# A minibinder for the small subunit of acetolactate synthase

The target was the small subunit of acetolactate synthase from Bacteroidota, the regulatory partner of an enzyme in branched-chain amino acid synthesis. Its site comprised a helical stretch and neighbouring strands, which an 81-residue minibinder faced with strands of its own.

Target sequence: MKREYIVVAFVNNQISVLNRITSAYLKRHINIESLNVSESYIKGVSTVVISAITTKETIEMIVNQLANAIDILNVDFYLQEELIYKEMALYKVSLKILENKERFDNVLNSTNTRVIEINNDFLIVEKSGSRNELEKLKDKLEHMNMLNGFSRSGNVVLHRESMESLMQKVS

Starting binder: RLKDGDIIPYDIKDSKGNEVILLALAKGDVLQIAVRAKKPLDEDNIITFELGGVKFAIPMSEFKKVEESEDAVIYAAEIEI

Predicted starting complex, target first:
Amino acid sequence: MKREYIVVAFVNNQISVLNRITSAYLKRHINIESLNVSESYIKGVSTVVISAITTKETIEMIVNQLANAIDILNVDFYLQEELIYKEMALYKVSLKILENKERFDNVLNSTNTRVIEINNDFLIVEKSGSRNELEKLKDKLEHMNMLNGFSRSGNVVLHRESMESLMQKVS
Amino acid sequence: RLKDGDIIPYDIKDSKGNEVILLALAKGDVLQIAVRAKKPLDEDNIITFELGGVKFAIPMSEFKKVEESEDAVIYAAEIEI
Repeated sequence: MKREYIVVAFVNNQISVLNRITSAYLKRHINIESLNVSESYIKGVSTVVISAITTKETIEMIVNQLANAIDILNVDFYLQEELIYKEMALYKVSLKILENKERFDNVLNSTNTRVIEINNDFLIVEKSGSRNELEKLKDKLEHMNMLNGFSRSGNVVLHRESMESLMQKVS
Repeated sequence: RLKDGDIIPYDIKDSKGNEVILLALAKGDVLQIAVRAKKPLDEDNIITFELGGVKFAIPMSEFKKVEESEDAVIYAAEIEI
């Protein structure tokens, strides 16, 4: 019944629009799992990507509400599989991980994983993948007591259709 | 010229034949290095490796000891390239 739904909205880069979007989730007591806003490749248009775990019925109501907003040029909801998607995360890892080569190799030889900083206190590891893949490495490092920090980007997505096609349907 | 580094840990030998694990990262004009040895290394030991087609020879005197346990010693250095 409840699943992760990703809402993708194209907006005129307006601060009040973010309040409207987030309020639609809060009003229905839905915790937003991740939210990001960035410029789209179309000047003057921003992309808002919001992930939350809810029912199809509830996310439909949210999208219908948001579709009535004048500054929201297009909005719809998706399952993750319906989009081209990726996340990235950074992990702050104790240098003590080098004491056990097998553990270190297991962590750093996983797919799309690389070290991006070494200093006297820690390593910074970058990984890209799905949320589940990033959480799996996080949990592994926590189990080893080697994790000293973690930060995720949230979903970065592209539609399979062109943005121009999506925007024409709104006007 | 080095690219932003992909650095993969290596089992290598230092200039005196000690086996060490090397992690090295090129980051702009700086080379960041960690070395794990089974026992403390002498300051005149040299860590030699190749990264992005460039050969490096870094004496242990450039490193700081950052962790030590019964089974391992970890060193780190940051070197201007």

Nothing was measured in the laboratory: all structures were computed, and every outcome was a model's prediction. Below, residues numbered 95 and above belong to the target, and those up to 81 to the binder. Each design was built on the best design so far and compared with it.

## The surface around target F104

I21→F gave a better predicted binder and was carried forward. On binder strand 2, isoleucine had reached only K101, whereas phenylalanine lay against L98, K101 and F104. The larger ring probably covered more of this nonpolar surface, which includes the lysine's carbon chain, although L23 lost its contact with V115.

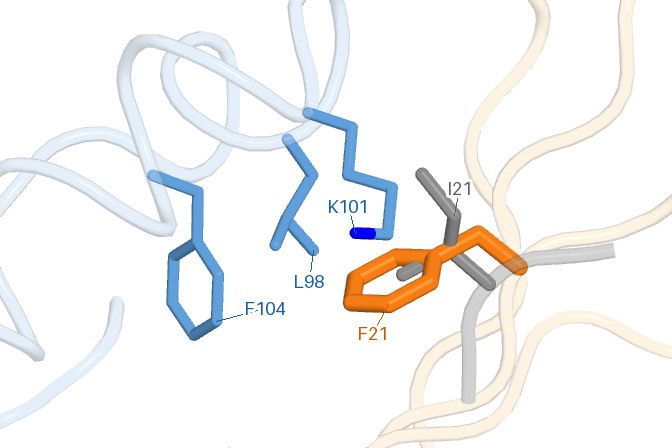
I21→F beside target L98, K101 and F104, with the old side chain gray, the new one orange and the target's residues blue. Dashes in these pictures mark polar contacts in a single prediction; the text counts only contacts that most of the models share.

With I7→H, on strand 1, the model's view of binding hardly moved, and I7 stayed. Isoleucine had rested against V115, while histidine only grazed R114 and V115, suggesting that this contact contributed little.

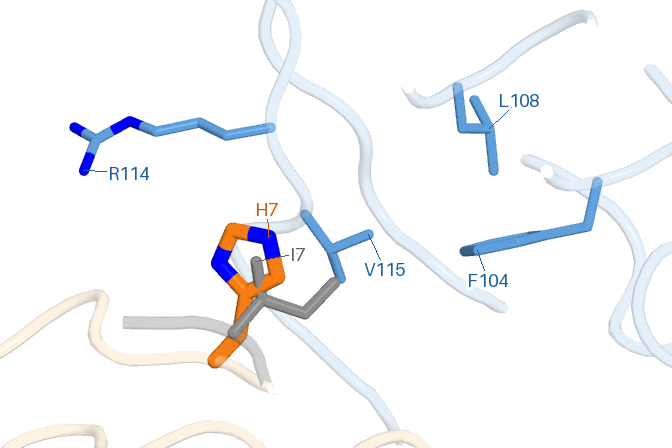
I7→H with target F104, L108, R114 and V115.

P9→Y made the design more likely to bind, by the model, and was kept. In the best design so far, this strand 1 proline had no consistent contact with the target. Tyrosine reached F104 and L108, plausibly extending the hydrophobic cover along the helix.

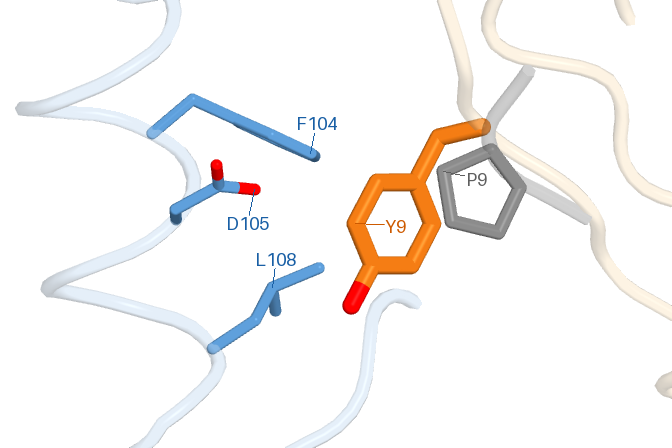
P9→Y with target F104, D105 and L108.

## The target strand from V115 to I118

Y9→E + L25→A produced a far poorer predicted binder. Glutamate gave up the contacts with F104 and L108 and put a negative charge near D105. On strand 2, alanine retained I118 but lost leucine's contacts with I116 and E117. Both repulsion and lost packing could have contributed, and their shares could not be separated.

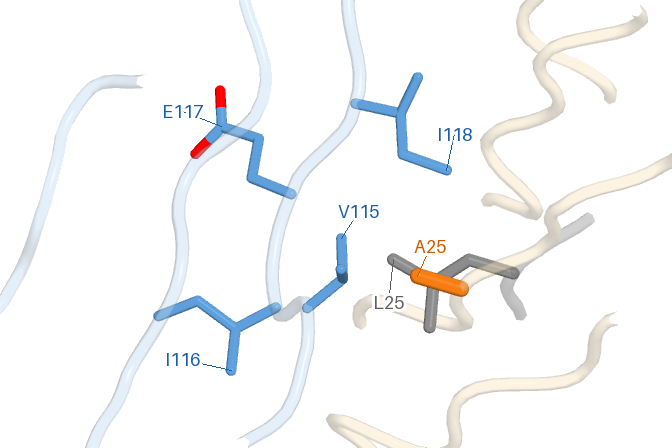
L25→A, one of the paired changes, with target V115, I116, E117 and I118.

K27→R left predicted binding about level and was not adopted. Arginine preserved lysine's salt bridge from strand 2 to E117 and also leaned against that residue. Either positive side chain seemed adequate.

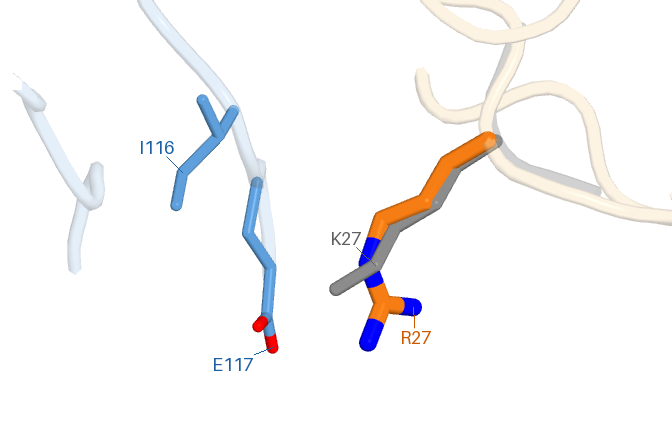
K27→R with target I116 and E117.

## Across the face of the binder's sheet

After A76→N, the design was much less likely to bind, by the model. Alanine on strand 7 had only brushed the loop residues N119 and N120. The variant could not be placed on the target with confidence, so its contacts offered no explanation.

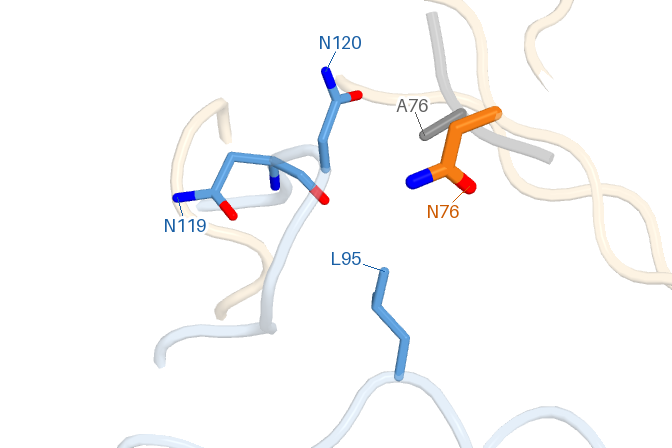
A76→N laid onto the earlier design's pose, with target L95, N119 and N120.

A far poorer predicted binder also came from L23→D + R36→H, again without a reliable bound structure. L23, on strand 2, had sat among F104, I118 and L123. R36, on strand 3, had touched L98 and E99 and hydrogen-bonded to the L98 backbone. Burying a carboxylate is generally costly, and histidine lacks arginine's reach, but neither change was tested alone.

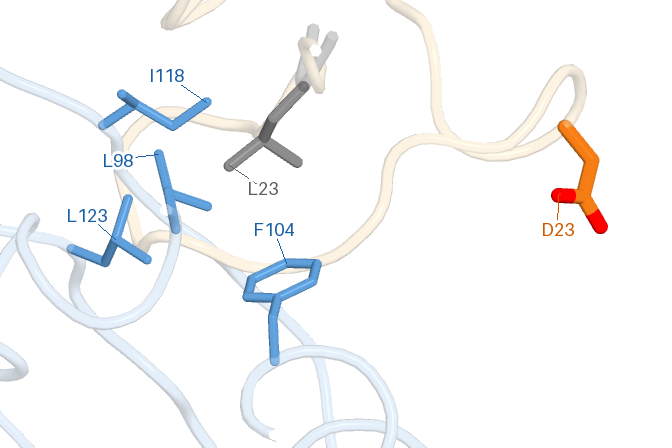
L23→D, one of the paired changes, laid onto the earlier design's pose with target L98, F104, I118 and L123.

The model rated L25→S less likely to bind. Leucine had covered I116, E117 and I118, whereas serine merely skimmed the latter two. Contacts shifted elsewhere too: I7 and Y9 gained contacts with the target strand, while Y9 and L23 both left F104. Leucine's nonpolar bulk may therefore have helped to seat the whole binder.

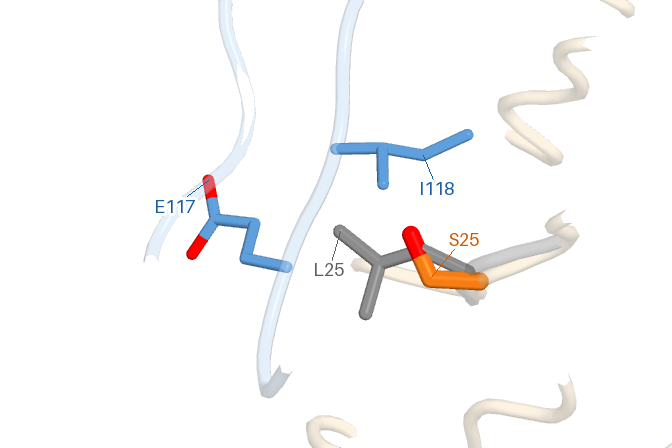
L25→S with target E117 and I118, the old binder laid onto the new pose.

A34→F made for a much poorer predicted binder, whose placement was uncertain. Alanine on strand 3 had lain just within reach of L98 and I118. There was perhaps no room for a ring between the two surfaces.

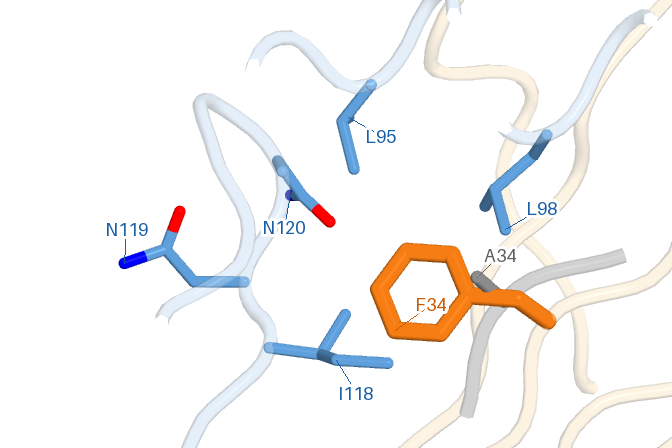
A34→F with target L95, L98, I118, N119 and N120.

## Around target L98 and I118

L23→M + V66→L lowered the predicted likelihood of binding. Methionine kept F104 and I118 but exchanged L123 for V115. On strand 6, leucine kept valine's contact with N120 but lost L95, and E67 came close to the like-charged E99. Both changes preserved hydrophobicity, so shape may have mattered, though neither could be blamed individually.

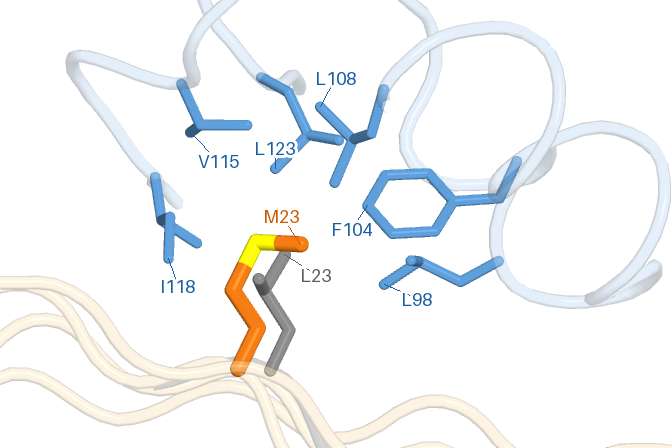
L23→M, one of the paired changes, with target L98, F104, L108, V115, I118 and L123.

L23→I was neither a better nor a poorer predicted binder to any clear degree, and leucine remained. Isoleucine also met F104 and I118, trading L123 for L98 and V115. The patch apparently accepted either branched hydrophobic side chain.

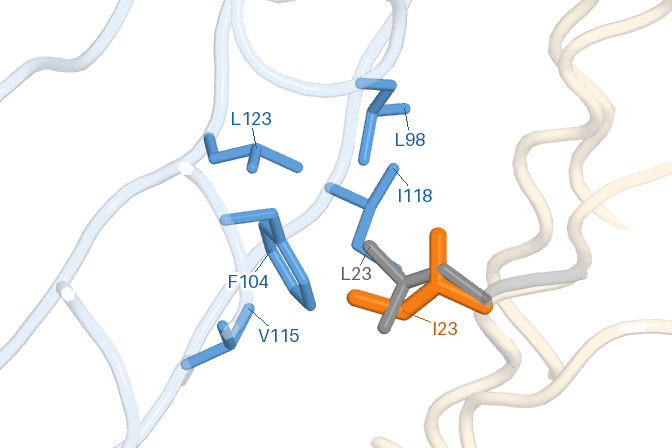
L23→I with target L98, F104, V115, I118 and L123.

With F21→T, binding became less likely, by the model. Threonine scarcely reached K101 and lost the ring's contacts with L98 and F104, while L25 slipped off I118. A new hydrogen bond from Y9 to D105 did not make up the difference. A small polar residue probably left too much nonpolar surface uncovered.

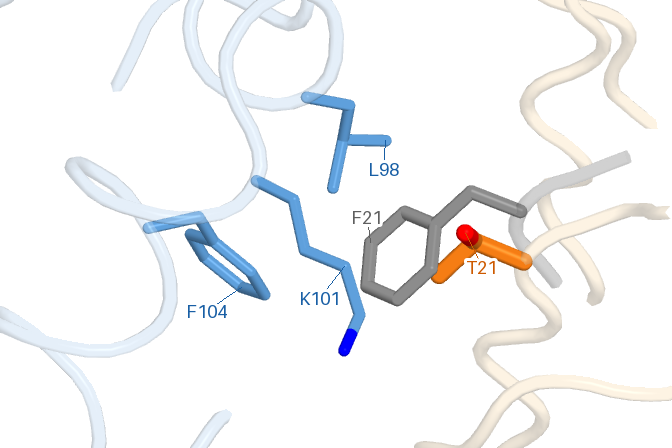
F21→T with target L98, K101 and F104.

## The helical segment at K96 and the loop at N120

E67→Y + A76→N yielded a better predicted binder, and both changes were carried forward. Glutamate on strand 6 had touched K96. Tyrosine kept that contact, lay against E99 and hydrogen-bonded to it, while removing a negative charge from its vicinity. N76 now nestled against N119 and N120, with a hydrogen bond to the N120 backbone. Elsewhere, S69 hydrogen-bonded to E99, L23 reached L98, and I74 took over L95 from V66.

Since A76→N alone had fared so badly in the same background, its effect evidently depended on position 67. Tyrosine may have settled the binder into a pose that accommodated the asparagine, but E67→Y was never tried alone.

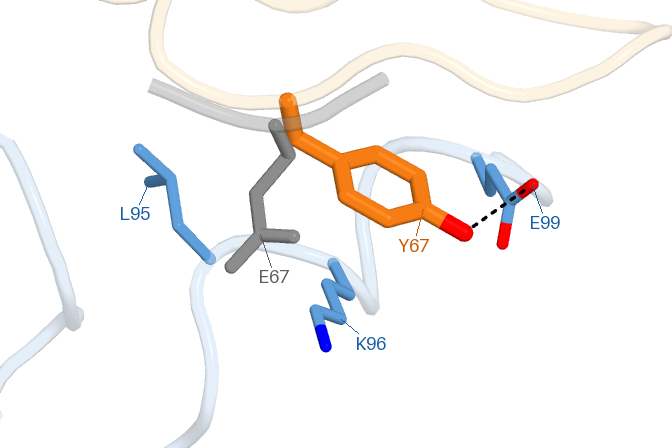
E67→Y, one of the paired changes, with target L95, K96 and E99.

K64→Q made no appreciable difference to predicted binding and was set aside. Both side chains only glanced off N120 from strand 6, consistent with a peripheral position where charge mattered little.

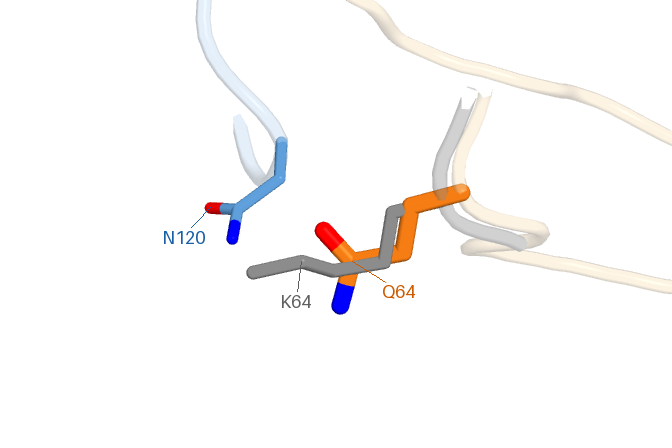
K64→Q with target N120.

## The flanks of the interface

F21→I + K27→R was about as likely to bind, by the model, and was not kept. Arginine maintained the salt bridge to E117. Isoleucine touched K101 but lost L98 and F104, and L23 lost L98 and L123, while Y9 gained a hydrogen bond to D105. The contacts did not readily explain why giving up the ring cost so little. The interface around Y67 and N76 may have made it less necessary, or arginine may have compensated.

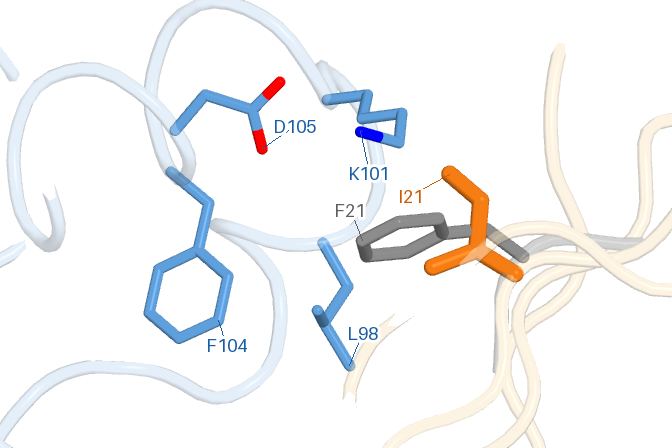
F21→I, one of the paired changes, with target L98, K101, F104 and D105.

Y67→W + E78→K gave a comparable predicted binder, so the best design so far stood. Tryptophan reproduced tyrosine's contacts with K96 and E99, including the hydrogen bond. On strand 7, lysine just reached I118 and N119, where glutamate had made no lasting contact, and N76 moved its backbone hydrogen bond from N120 to N119. Either aromatic donor appeared to suit position 67.

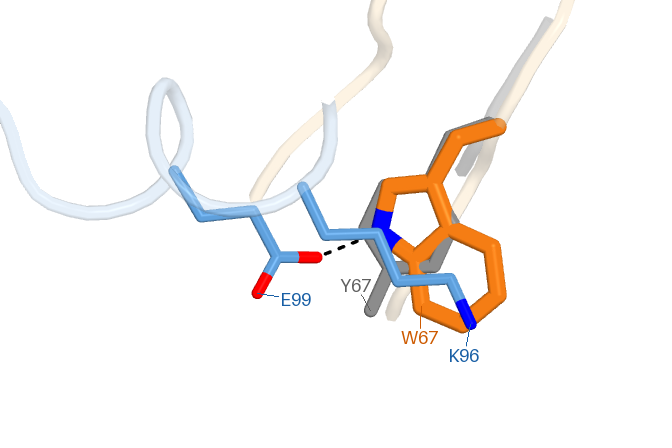
Y67→W, one of the paired changes, with target K96 and E99.

## What the target wants from a binder

The best design overall carried P9→Y + I21→F + E67→Y + A76→N. It was a far better predicted binder than the starting design, with a confidently modelled interface.

Final binder: RLKDGDIIYYDIKDSKGNEVFLLALAKGDVLQIAVRAKKPLDEDNIITFELGGVKFAIPMSEFKKVYESEDAVIYNAEIEI

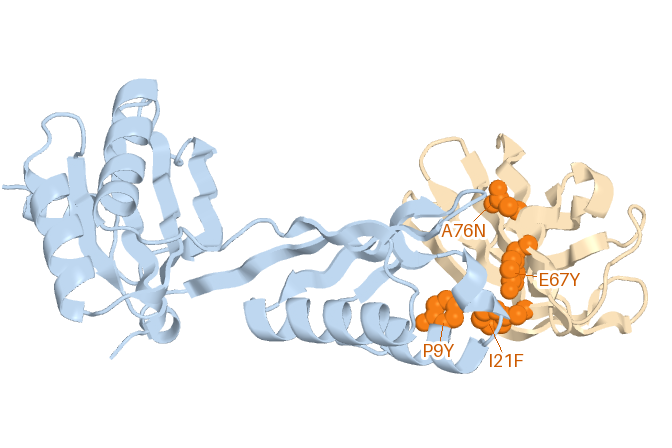
The whole final complex, with the target pale blue, the binder pale orange and side chains that differ from the start as orange spheres.

The predictions favored broad nonpolar cover of target L98, F104, L108 and I118. On the binder, this meant tyrosine at 9, leucine or isoleucine at 23, leucine at 25 and a small residue at 34. Phenylalanine was preferred at 21, although isoleucine sufficed in a later design that also carried R27.

Around that patch, the predictions favored an aromatic hydrogen-bond donor at 67 facing K96 and E99, with asparagine at 76 accepted only in its company. Lysine or arginine at 27 paired with E117. The salt bridge from D11 to K101 and the backbone hydrogen bonds of Q32 and R36 were present in both the starting and final designs, but were not tested separately. Positions 7, 64 and 78 tolerated the changes tried.

By the model, the changes to avoid were small polar residues at 21 or 25, a bulky ring at 34, and asparagine at 76 while E67 remained. Acidic residues at 9 or 23, alanine at 25, histidine at 36, and methionine at 23 with leucine at 66 were also suspect, though each appeared only in a paired change.